Biochemist: The target is a TonB-dependent receptor from Rhodanobacteraceae, possibly just one domain of it: MSNVSGKTSNGFTYEADYQPASAGRINWTATFRHKGDYAGMRHGCVHGMLGIPAEAVDEAVKVDIESTWTDAA

The starting antibody Fv is: VH: EVQLLESGGGLVQPGGSLRLSCAASGISSISSYYMYWVRQAPGKGLEWIGSIDNSRRGNTYYADSAKGRFTISRDNSKNTLYLQMNSLRAEDTAVYYCARSRIYDSTSFALWGQGTLVTVSS VL: DIQMTQSPSSLSASVGDRVTITCQASESISRSHLAWYQQKPGKAPKLLIYRTSSLESGVPSRFSGSGSGTDFTLTISSLQPEDFATYYCQQFSISYDVLYTFGGGTKVEIK

Predicted complex (target, then binder):
């Protein structure tokens, strides 16, 4: 289980876990907060992850997470 | 008030196919929600069958009992969730519920339909 | 796969009793991933509690949830006539693959 964190463009913070790729897919789960208060949680998956360097996986997962939350508020 | 209504249940022979629909009514759209299918065999407990997220890709997730036989889809323009069931078996006999998440929480089943009965019997 | 073992499978209680129902996961789960449902005969389940202890809107305050790790509890502080039902816990996880699992249910009957 790997961990990432970040901020969305609309002002939420998130903490997320993701699994190693399986058949080119990575499942993730994320908890979102606004100014420290719980706002929600999501899960999803990233596709096409065969042969991706380890240092690029974190960024791919973060991009996917943030895209699910950009319409919040 | 938002309501979910399942339809398409009925009697089907083993090996057959059936397509269930779940129509959302009221003001809200299903496009912002995770949607789910959960079943309950007569006299038994609840079993999650699968889900579809609200991403543009529409990722689907299935219980082992459904993988390879069931397909979940949605049509946001019709505010409707679907379950295509193929290669049906007697153990698929159950009431099938559709469910919807909370808008920002995808780990629990906040709104449920009334259910539709599927009976698989020769 | 994560299994949820719920106990007891049934119980008899009187109006006013304190009722405790437990759910045990086969491995540790996040408190954010545990929910409780009430189901009456012939009806769909109703969400009571999400994230272990958060009360769903419209659910009476006599219902409460607690727990962490593998052990989770639903408590009804003073049982009312409308609380006779079957109760289910449910987990979400991605430890192996995306999975939602329910406990086997606890039927609460009038004594």
């Amino acid at each position: 289980m790997s961990n990432v964190s970040g901020k969305t463009s609309n002002g939420f913070t998130y903490e997320a876990d993701y699994q190693p790729a399986s058949a080119g897919r990575i499942n993730w789960t994320a908890t979102f907060r606004h100014k420290g208060d719980y706002a929600g949680m999501r899960h999803g998956c990233v596709h096409g992850m065969l042969g991706i360097p380890a240092e690029a996986v974190d960024e791919a997962v973060k991009v996917d997470i943030e895209s699910t939350w950009t319409d919040a508020a | 008030e938002v309501q979910l209504l399942e339809s398409g249940g009925g009697l089907v022979q083993p090996g057959g196919s059936l397509r269930l629909s779940c129509a959302a009514s009221g003001i809200s759209s299903i496009s912002s929600y995770y949607m789910y299918w959960v079943r309950q065999a007569p006299g038994k407990g609840l079993e999650w069958i699968g889900s579809i997220d609200n991403s543009r890709r529409g990722n689907t997730y299935y219980a082992d009992s459904a993988k390879g036989r069931f397909t979940i889809s949605r049509d946001n323009s019709k505010n409707t969730l679907y379950l295509q069931m193929n290669s049906l078996r007697a153990e698929d006999t159950a009431v099938y519920y559709c469910a919807r998440s909370r808008i920002y929480d995808s780990t629990s089943f906040a709104l449920w339909g009334q259910g539709t009965l599927v009976t698989v019997s020769s | 796969d994560i299994q949820m073992t719920q106990s007891p499978s049934s119980l008899s209680a009187s109006v006013g009793d304190r009722v405790t129902i437990t759910c045990q996961a086969s491995e540790s789960i996040s408190r954010s991933h545990l929910a409780w449902y009430q189901q009456k005969p012939g009806k769909a389940p109703k969400l009571l509690i999400y994230r272990t202890s958060s009360l769903e809107s419209g659910v009476p305050s006599r219902f409460s949830g607690s727990g962490s790790g593998t052990d989770f509890t639903l408590t009804i502080s003073s049982l009312q006539p409308e609380d006779f039902a079957t109760y289910y816990c449910q987990q979400f996880s991605i430890s192996y693959d995306v999975l939602y699992t329910f406990g086997g249910g606890t039927k609460v009957e009038i004594k």

All structures and binding effects here are computed, not measured.

Numbering sequentially along each chain, the first candidate has N59I in the heavy chain (HC). Is it a stronger binder than the starting design?

Structural biologist: No, it is predicted to be far weaker. HC N59 rests against target C45 and hydrogen-bonds to H47. Isoleucine touches H47 but cannot make that bond, and the C45 contact goes. HC R57 also stops leaning on H47, so this spot seems to need a polar side chain.

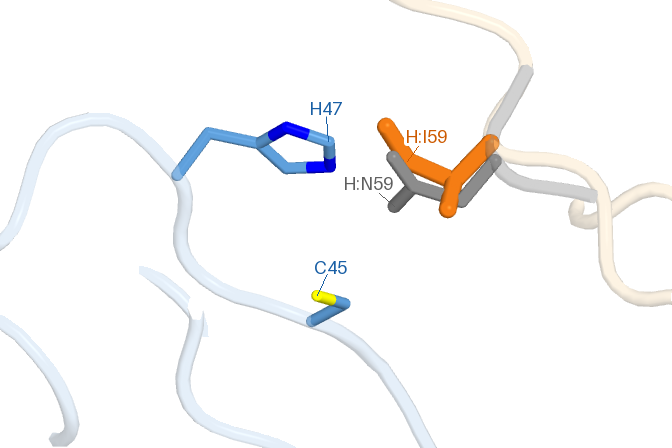
HC N59I beside target C45 and H47, with the old side chain gray, the new one orange and target residues blue. These views use one predicted model apiece and draw its polar contacts as dashes; the text counts only contacts that most of the models share.

Biochemist: Should S95K with Y100F, both in the light chain (LC), be considered a downgrade?

Structural biologist: No, a predicted upgrade, and the pair becomes the running best. LC Y100 hydrogen-bonds to target H43, whereas phenylalanine lies against it and HC S106 gains a bond to that histidine. LC K95 only grazes target Q19, and the backbone bonds from LC 94 and 95 to Q19 drop out of this model. A better arrangement around H43 may be responsible, but neither mutation can be credited alone.

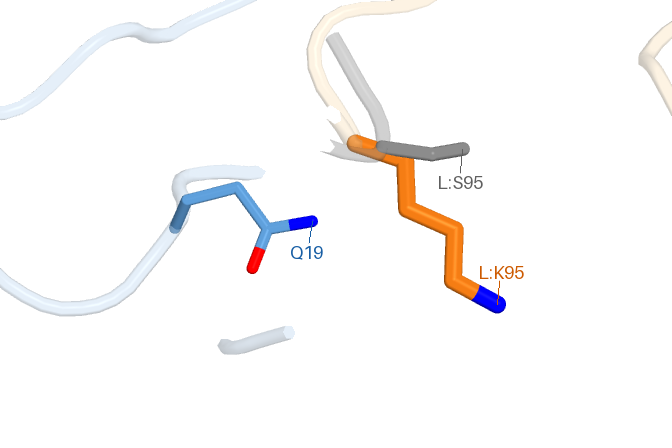
LC S95K beside target Q19.

Biochemist: I only have budget for candidates that improve binding. Does LC I94V with LC F100Y qualify?

Structural biologist: It doesn't; predicted binding falls sharply. LC I94 spans target M1, Y18, Q19 and N27 through T29, while the shorter valine keeps only the N27 to T29 stretch. The restored tyrosine sits against target H43 without recovering its hydrogen bond. Lost packing at LC 94 is a plausible cause, though the reversion may contribute.

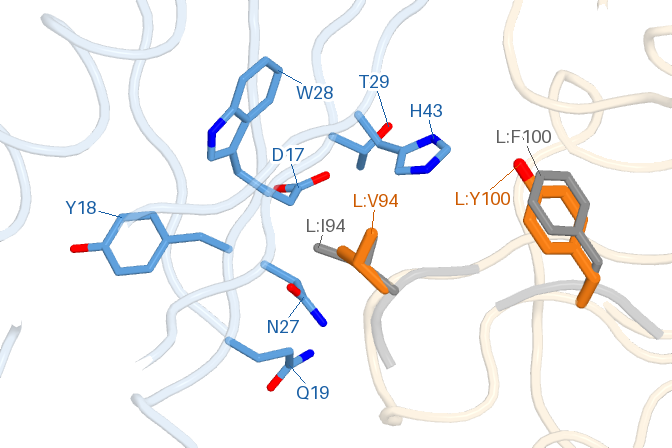
LC I94V and F100Y with target Y18, Q19, N27, W28, T29 and H43.

Biochemist: Is the LC S32D candidate a stronger binder than the running best?

Structural biologist: Yes, stronger in the predictions, so it is carried forward with LC K95 and F100. Serine and aspartate both lie against target M41, and the contacts do not explain the gain. The added negative charge might help organize the surrounding loops, but that is conjecture.

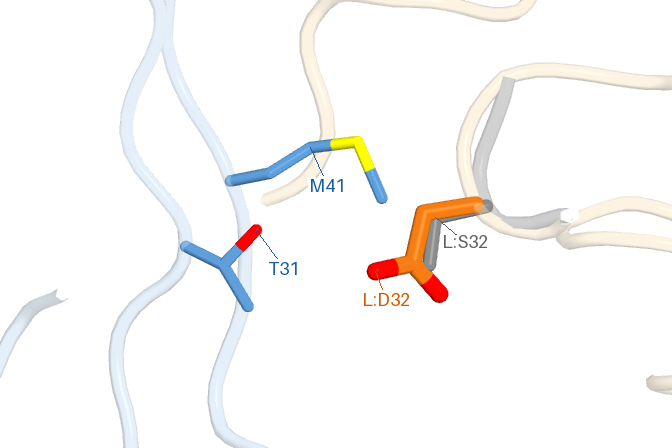
LC S32D near target T31 and M41.

Biochemist: I would like to know whether LC I94L counts as a downgrade.

Structural biologist: Yes, a large predicted downgrade. In the running best, LC I94 fits against target Y18, Q19, N27, W28 and T29, and its backbone bonds to Q19. Leucine loses Y18 and Q19, including that bond. The side chains are the same size, so shape probably matters: isoleucine branches closer to the backbone and seems to bridge these strands better.

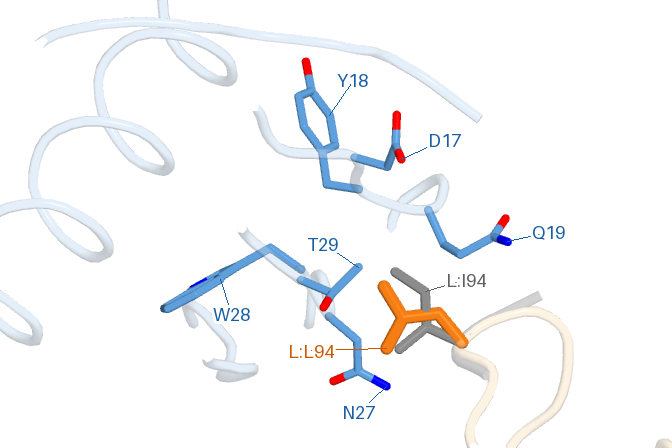
LC I94L among target Y18, Q19, N27, W28 and T29.

Biochemist: Does HC S108L earn a place in a budget reserved for improvements?

Structural biologist: It doesn't; computed binding is flat. Neither residue makes lasting contact with the target, which may be why the larger side chain is tolerated. Neighbouring HC T107 loses touch with target M41 at no evident cost.

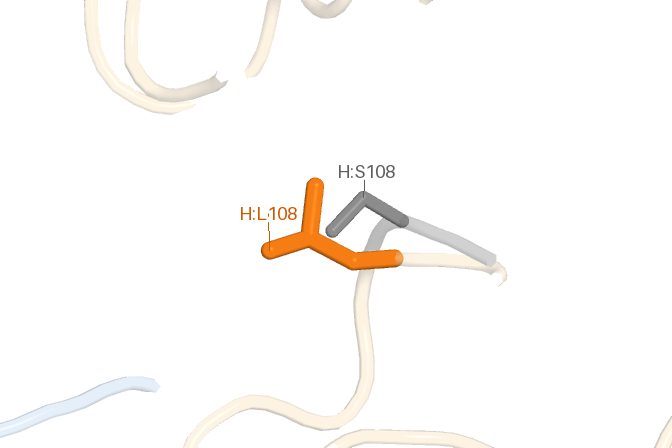
HC S108L, with no target residue close enough to draw.

Biochemist: Does HC S101Q with HC Y104F bind more strongly than the running best?

Structural biologist: No, it is modelled as equivalent. Glutamine just reaches target R42, which serine does not. HC F104 keeps the backbone pairing with target M41 and the contact with W69, but gives up A72 and the bond to A73. The HC I103 bond to R42 also goes, along with some packing around M41, suggesting that these contacts have some slack.

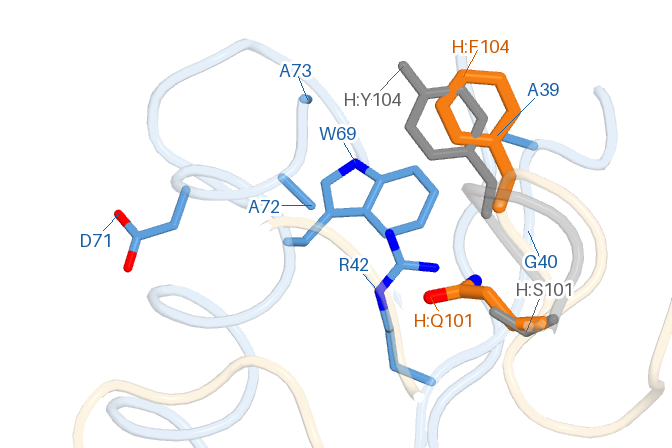
HC S101Q and Y104F with target R42, W69, A72 and A73.

Biochemist: And is HC Y104F a downgrade when paired with HC S32R?

Structural biologist: No, essentially a lateral move in the predictions. HC S32 has no steady partner, while arginine hydrogen-bonds to the backbone of target A72. Phenylalanine again holds M41 and W69 and lets go of A72 and A73. Either the changes offset each other or this end of the target contributes little.

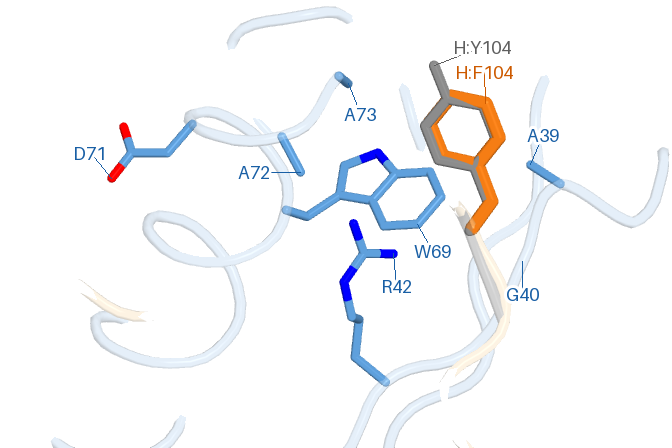
HC Y104F near target R42, W69, A72 and A73.

Biochemist: If I pay only for better binding, does HC S29F qualify?

Structural biologist: It doesn't; expected binding goes down. Neither side chain settles on the target, so the effect looks indirect. HC T60 loses its backbone bond to target R25, HC Y61 leaves G44 and LC F92 leaves T29. New contacts form with target T68 and M41, but the bulky ring may shift the loops unfavorably overall.

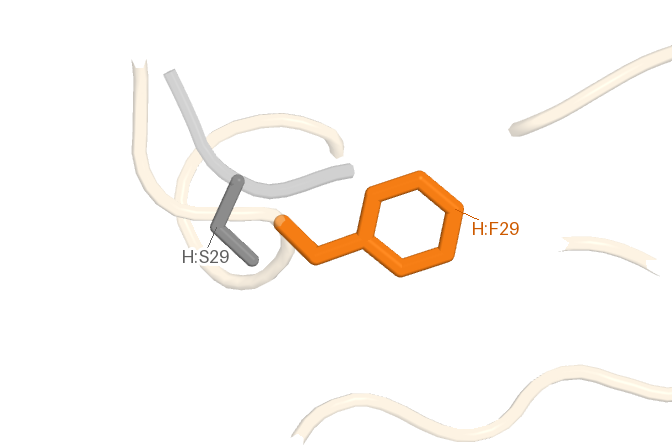
HC S29F, with no target residue near enough to show.

Biochemist: Is HC S106Q with LC H33Y stronger than the running best?

Structural biologist: No, it is predicted to be weaker. HC S106 pairs backbone to backbone with target M41, touches R42 and hydrogen-bonds to H43 through both backbone and side chain. Glutamine retains only the R42 contact. LC Y33 keeps histidine's contact with M41 and adds a bond to target T29. I suspect glutamine is too long for this close approach to the strand, though the mutations are not separated.

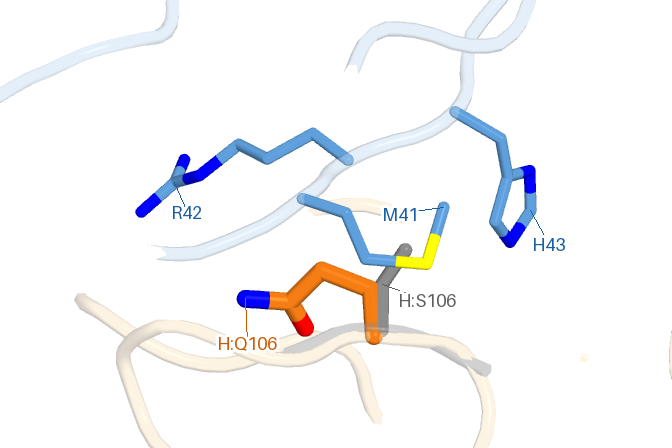
HC S106Q against target M41, R42 and H43.

Biochemist: Should we regard HC D53Y with LC D97S as a downgrade?

Structural biologist: Yes, a computed downgrade. HC D53 only skims target G44, while tyrosine reaches T68 and bonds to its backbone. LC 97 loses a faint contact with target N27. Meanwhile, packing is lost between HC R57 and target H47, HC Y61 and R25, and HC S106 and R42. The new foothold may disturb the existing fit, but either mutation could be responsible.

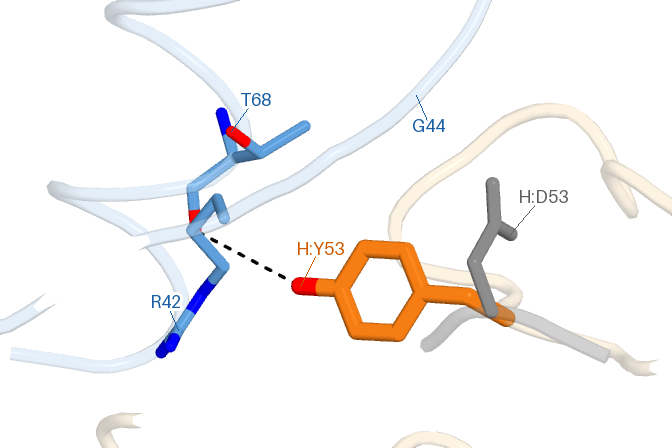
HC D53Y with target R42, G44 and T68.

Biochemist: Does HC S101Q alone qualify as an improvement worth funding?

Structural biologist: It doesn't; predicted binding is level. Glutamine again brushes target R42, while HC I103 loses its backbone bond to R42 and HC T107 leaves M41. Those losses therefore occur without HC Y104F, and they seem affordable.

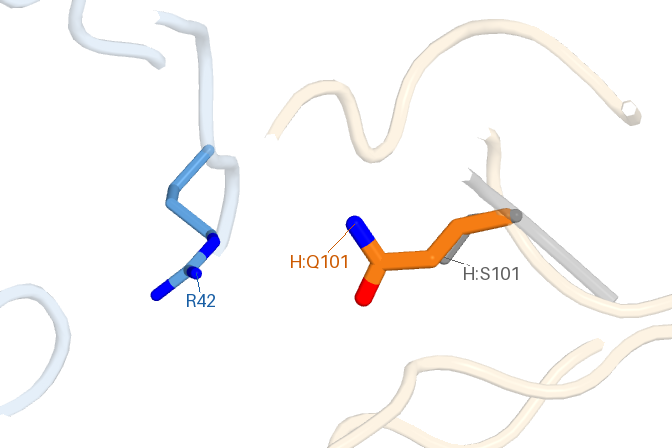
HC S101Q beside target R42.

Biochemist: Is HC Y34L a stronger binder than the running best?

Structural biologist: No, weaker in the model. HC Y34 lies across target R42 and H43 and hydrogen-bonds to the H43 backbone. Leucine still touches H43 but loses R42 and the bond. The position appears to use both the ring's reach and its hydroxyl.

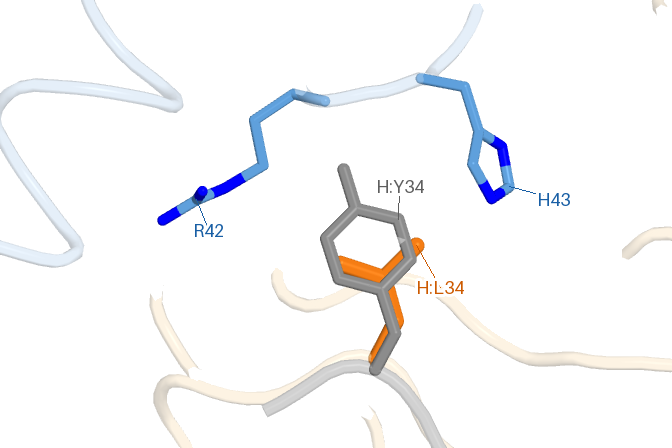
HC Y34L beside target R42 and H43.

Biochemist: Would HC R57M with HC I103L be a step down?

Structural biologist: No, a predicted step sideways. Methionine stays against target H47 without arginine's hydrogen bond. Leucine loses the contact with target A73 but preserves the backbone bond to R42. A long side chain resting on H47 may be enough at HC 57.

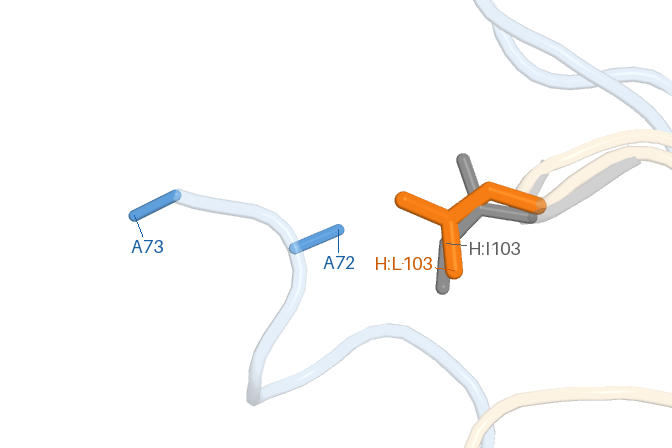
HC I103L near target A72 and A73.

Biochemist: On my improvements-only budget, does HC T107I with LC H33R make the cut?

Structural biologist: It doesn't; modelled binding is about the same. Both positions keep their contact with target M41, and arginine adds a salt bridge to target D17. However, HC D105, LC D32 and LC R51 all come away from M41. That may cancel the benefit, or the bridge may gain little over leaving the charges in water.

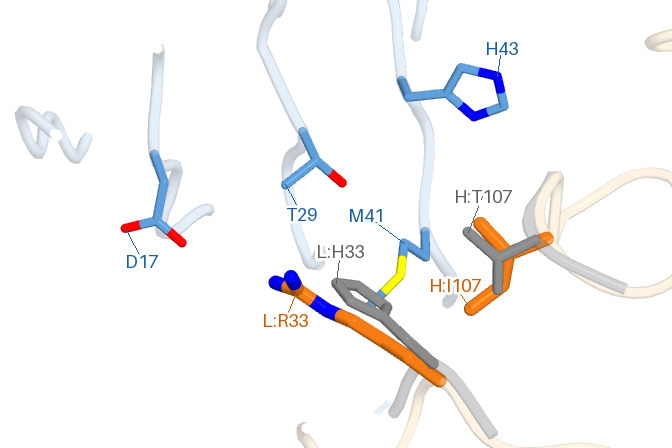
LC H33R and HC T107I with target D17, T29, M41 and H43.

Biochemist: Does LC F92I bind more tightly than the running best?

Structural biologist: No, it is expected to be far weaker. LC F92 spans target T29 and H43. Isoleucine keeps H43 and picks up M41 but loses T29, while HC D105 and LC R51 lose M41. Hydrophobicity alone seems insufficient, and the broad, flat ring probably fills this space better.

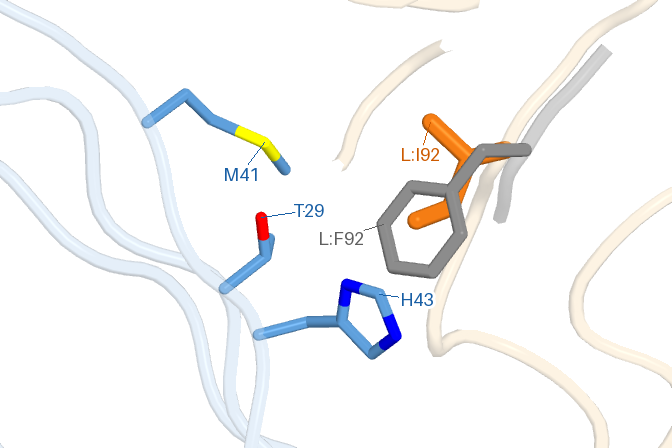
LC F92I among target T29, M41 and H43.

Biochemist: Should LC D32S with LC K95R be considered a downgrade?

Structural biologist: Yes, the predictions make it one. In the running best, the LC K95 backbone bonds to target Q19, whereas arginine only grazes M1 and Q19. LC 32 touches target M41 either way. Since D32S undoes an earlier gain, the decline cannot be pinned on arginine.

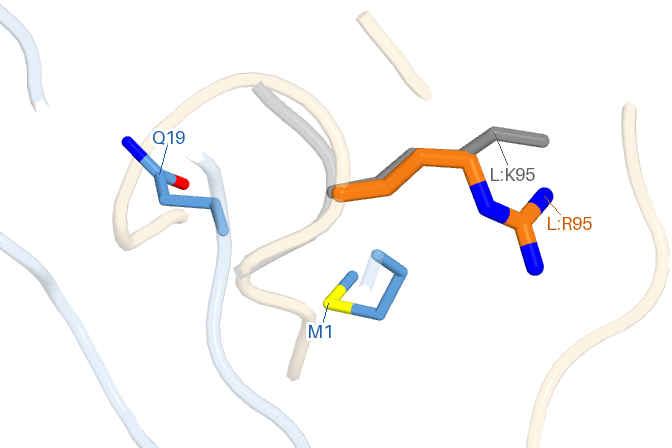
LC K95R near target M1 and Q19.

Biochemist: Does HC I103R with LC E56Q improve binding enough to justify the expense?

Structural biologist: It doesn't; computed binding is flat. Arginine loses target A73 but keeps the backbone bond to R42, as leucine does, suggesting that the side chain at HC 103 matters little. LC 56 has no persistent target contact as either glutamate or glutamine.

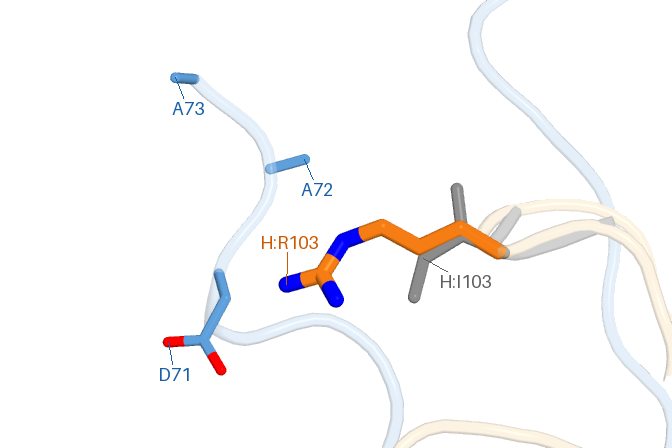
HC I103R near target D71, A72 and A73.

Biochemist: Which design comes out best overall?

Structural biologist: The one carrying LC S32D, S95K and Y100F, with the HC unchanged. It is predicted to bind far better than the start, and its interface is modelled with confidence. Its sequence is: VH: EVQLLESGGGLVQPGGSLRLSCAASGISSISSYYMYWVRQAPGKGLEWIGSIDNSRRGNTYYADSAKGRFTISRDNSKNTLYLQMNSLRAEDTAVYYCARSRIYDSTSFALWGQGTLVTVSS VL: DIQMTQSPSSLSASVGDRVTITCQASESISRDHLAWYQQKPGKAPKLLIYRTSSLESGVPSRFSGSGSGTDFTLTISSLQPEDFATYYCQQFSIKYDVLFTFGGGTKVEIK

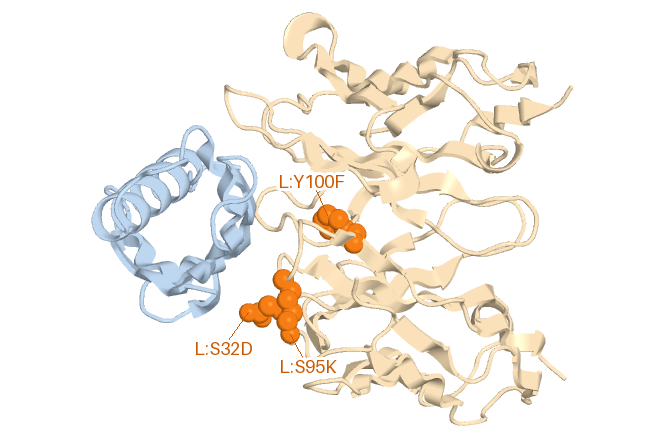
The whole final complex, with the target pale blue, the binder pale orange and side chains that differ from the start as orange spheres.

Biochemist: So what does this target want from a binder?

Structural biologist: The predictions favor a close fit along the target strand from M41 to H47. HC Y104 and S106 pair with the M41 backbone, and a small polar residue appears to suit HC 106. Tyrosine is favored at HC 34 and asparagine at HC 59, where they hydrogen-bond to target H43 and H47 respectively.

On the neighbouring strands, they favor an aromatic ring at LC 92, bridging target T29 and H43, and isoleucine at LC 94, reaching from Y18 and Q19 to T29. They also favor aspartate at LC 32, and lysine at LC 95 together with phenylalanine at LC 100.

HC 57, 101, 103 and 108 tolerate the substitutions tried, and the HC Y104 hydroxyl looks dispensable. The predictions argue against aliphatic replacements at HC 34, HC 59 and LC 92, reshaping LC 94, and adding bulk at HC 29 or, probably, HC 106. New bonds at the rim bring no predicted gain in these candidates, where existing contacts are lost alongside them.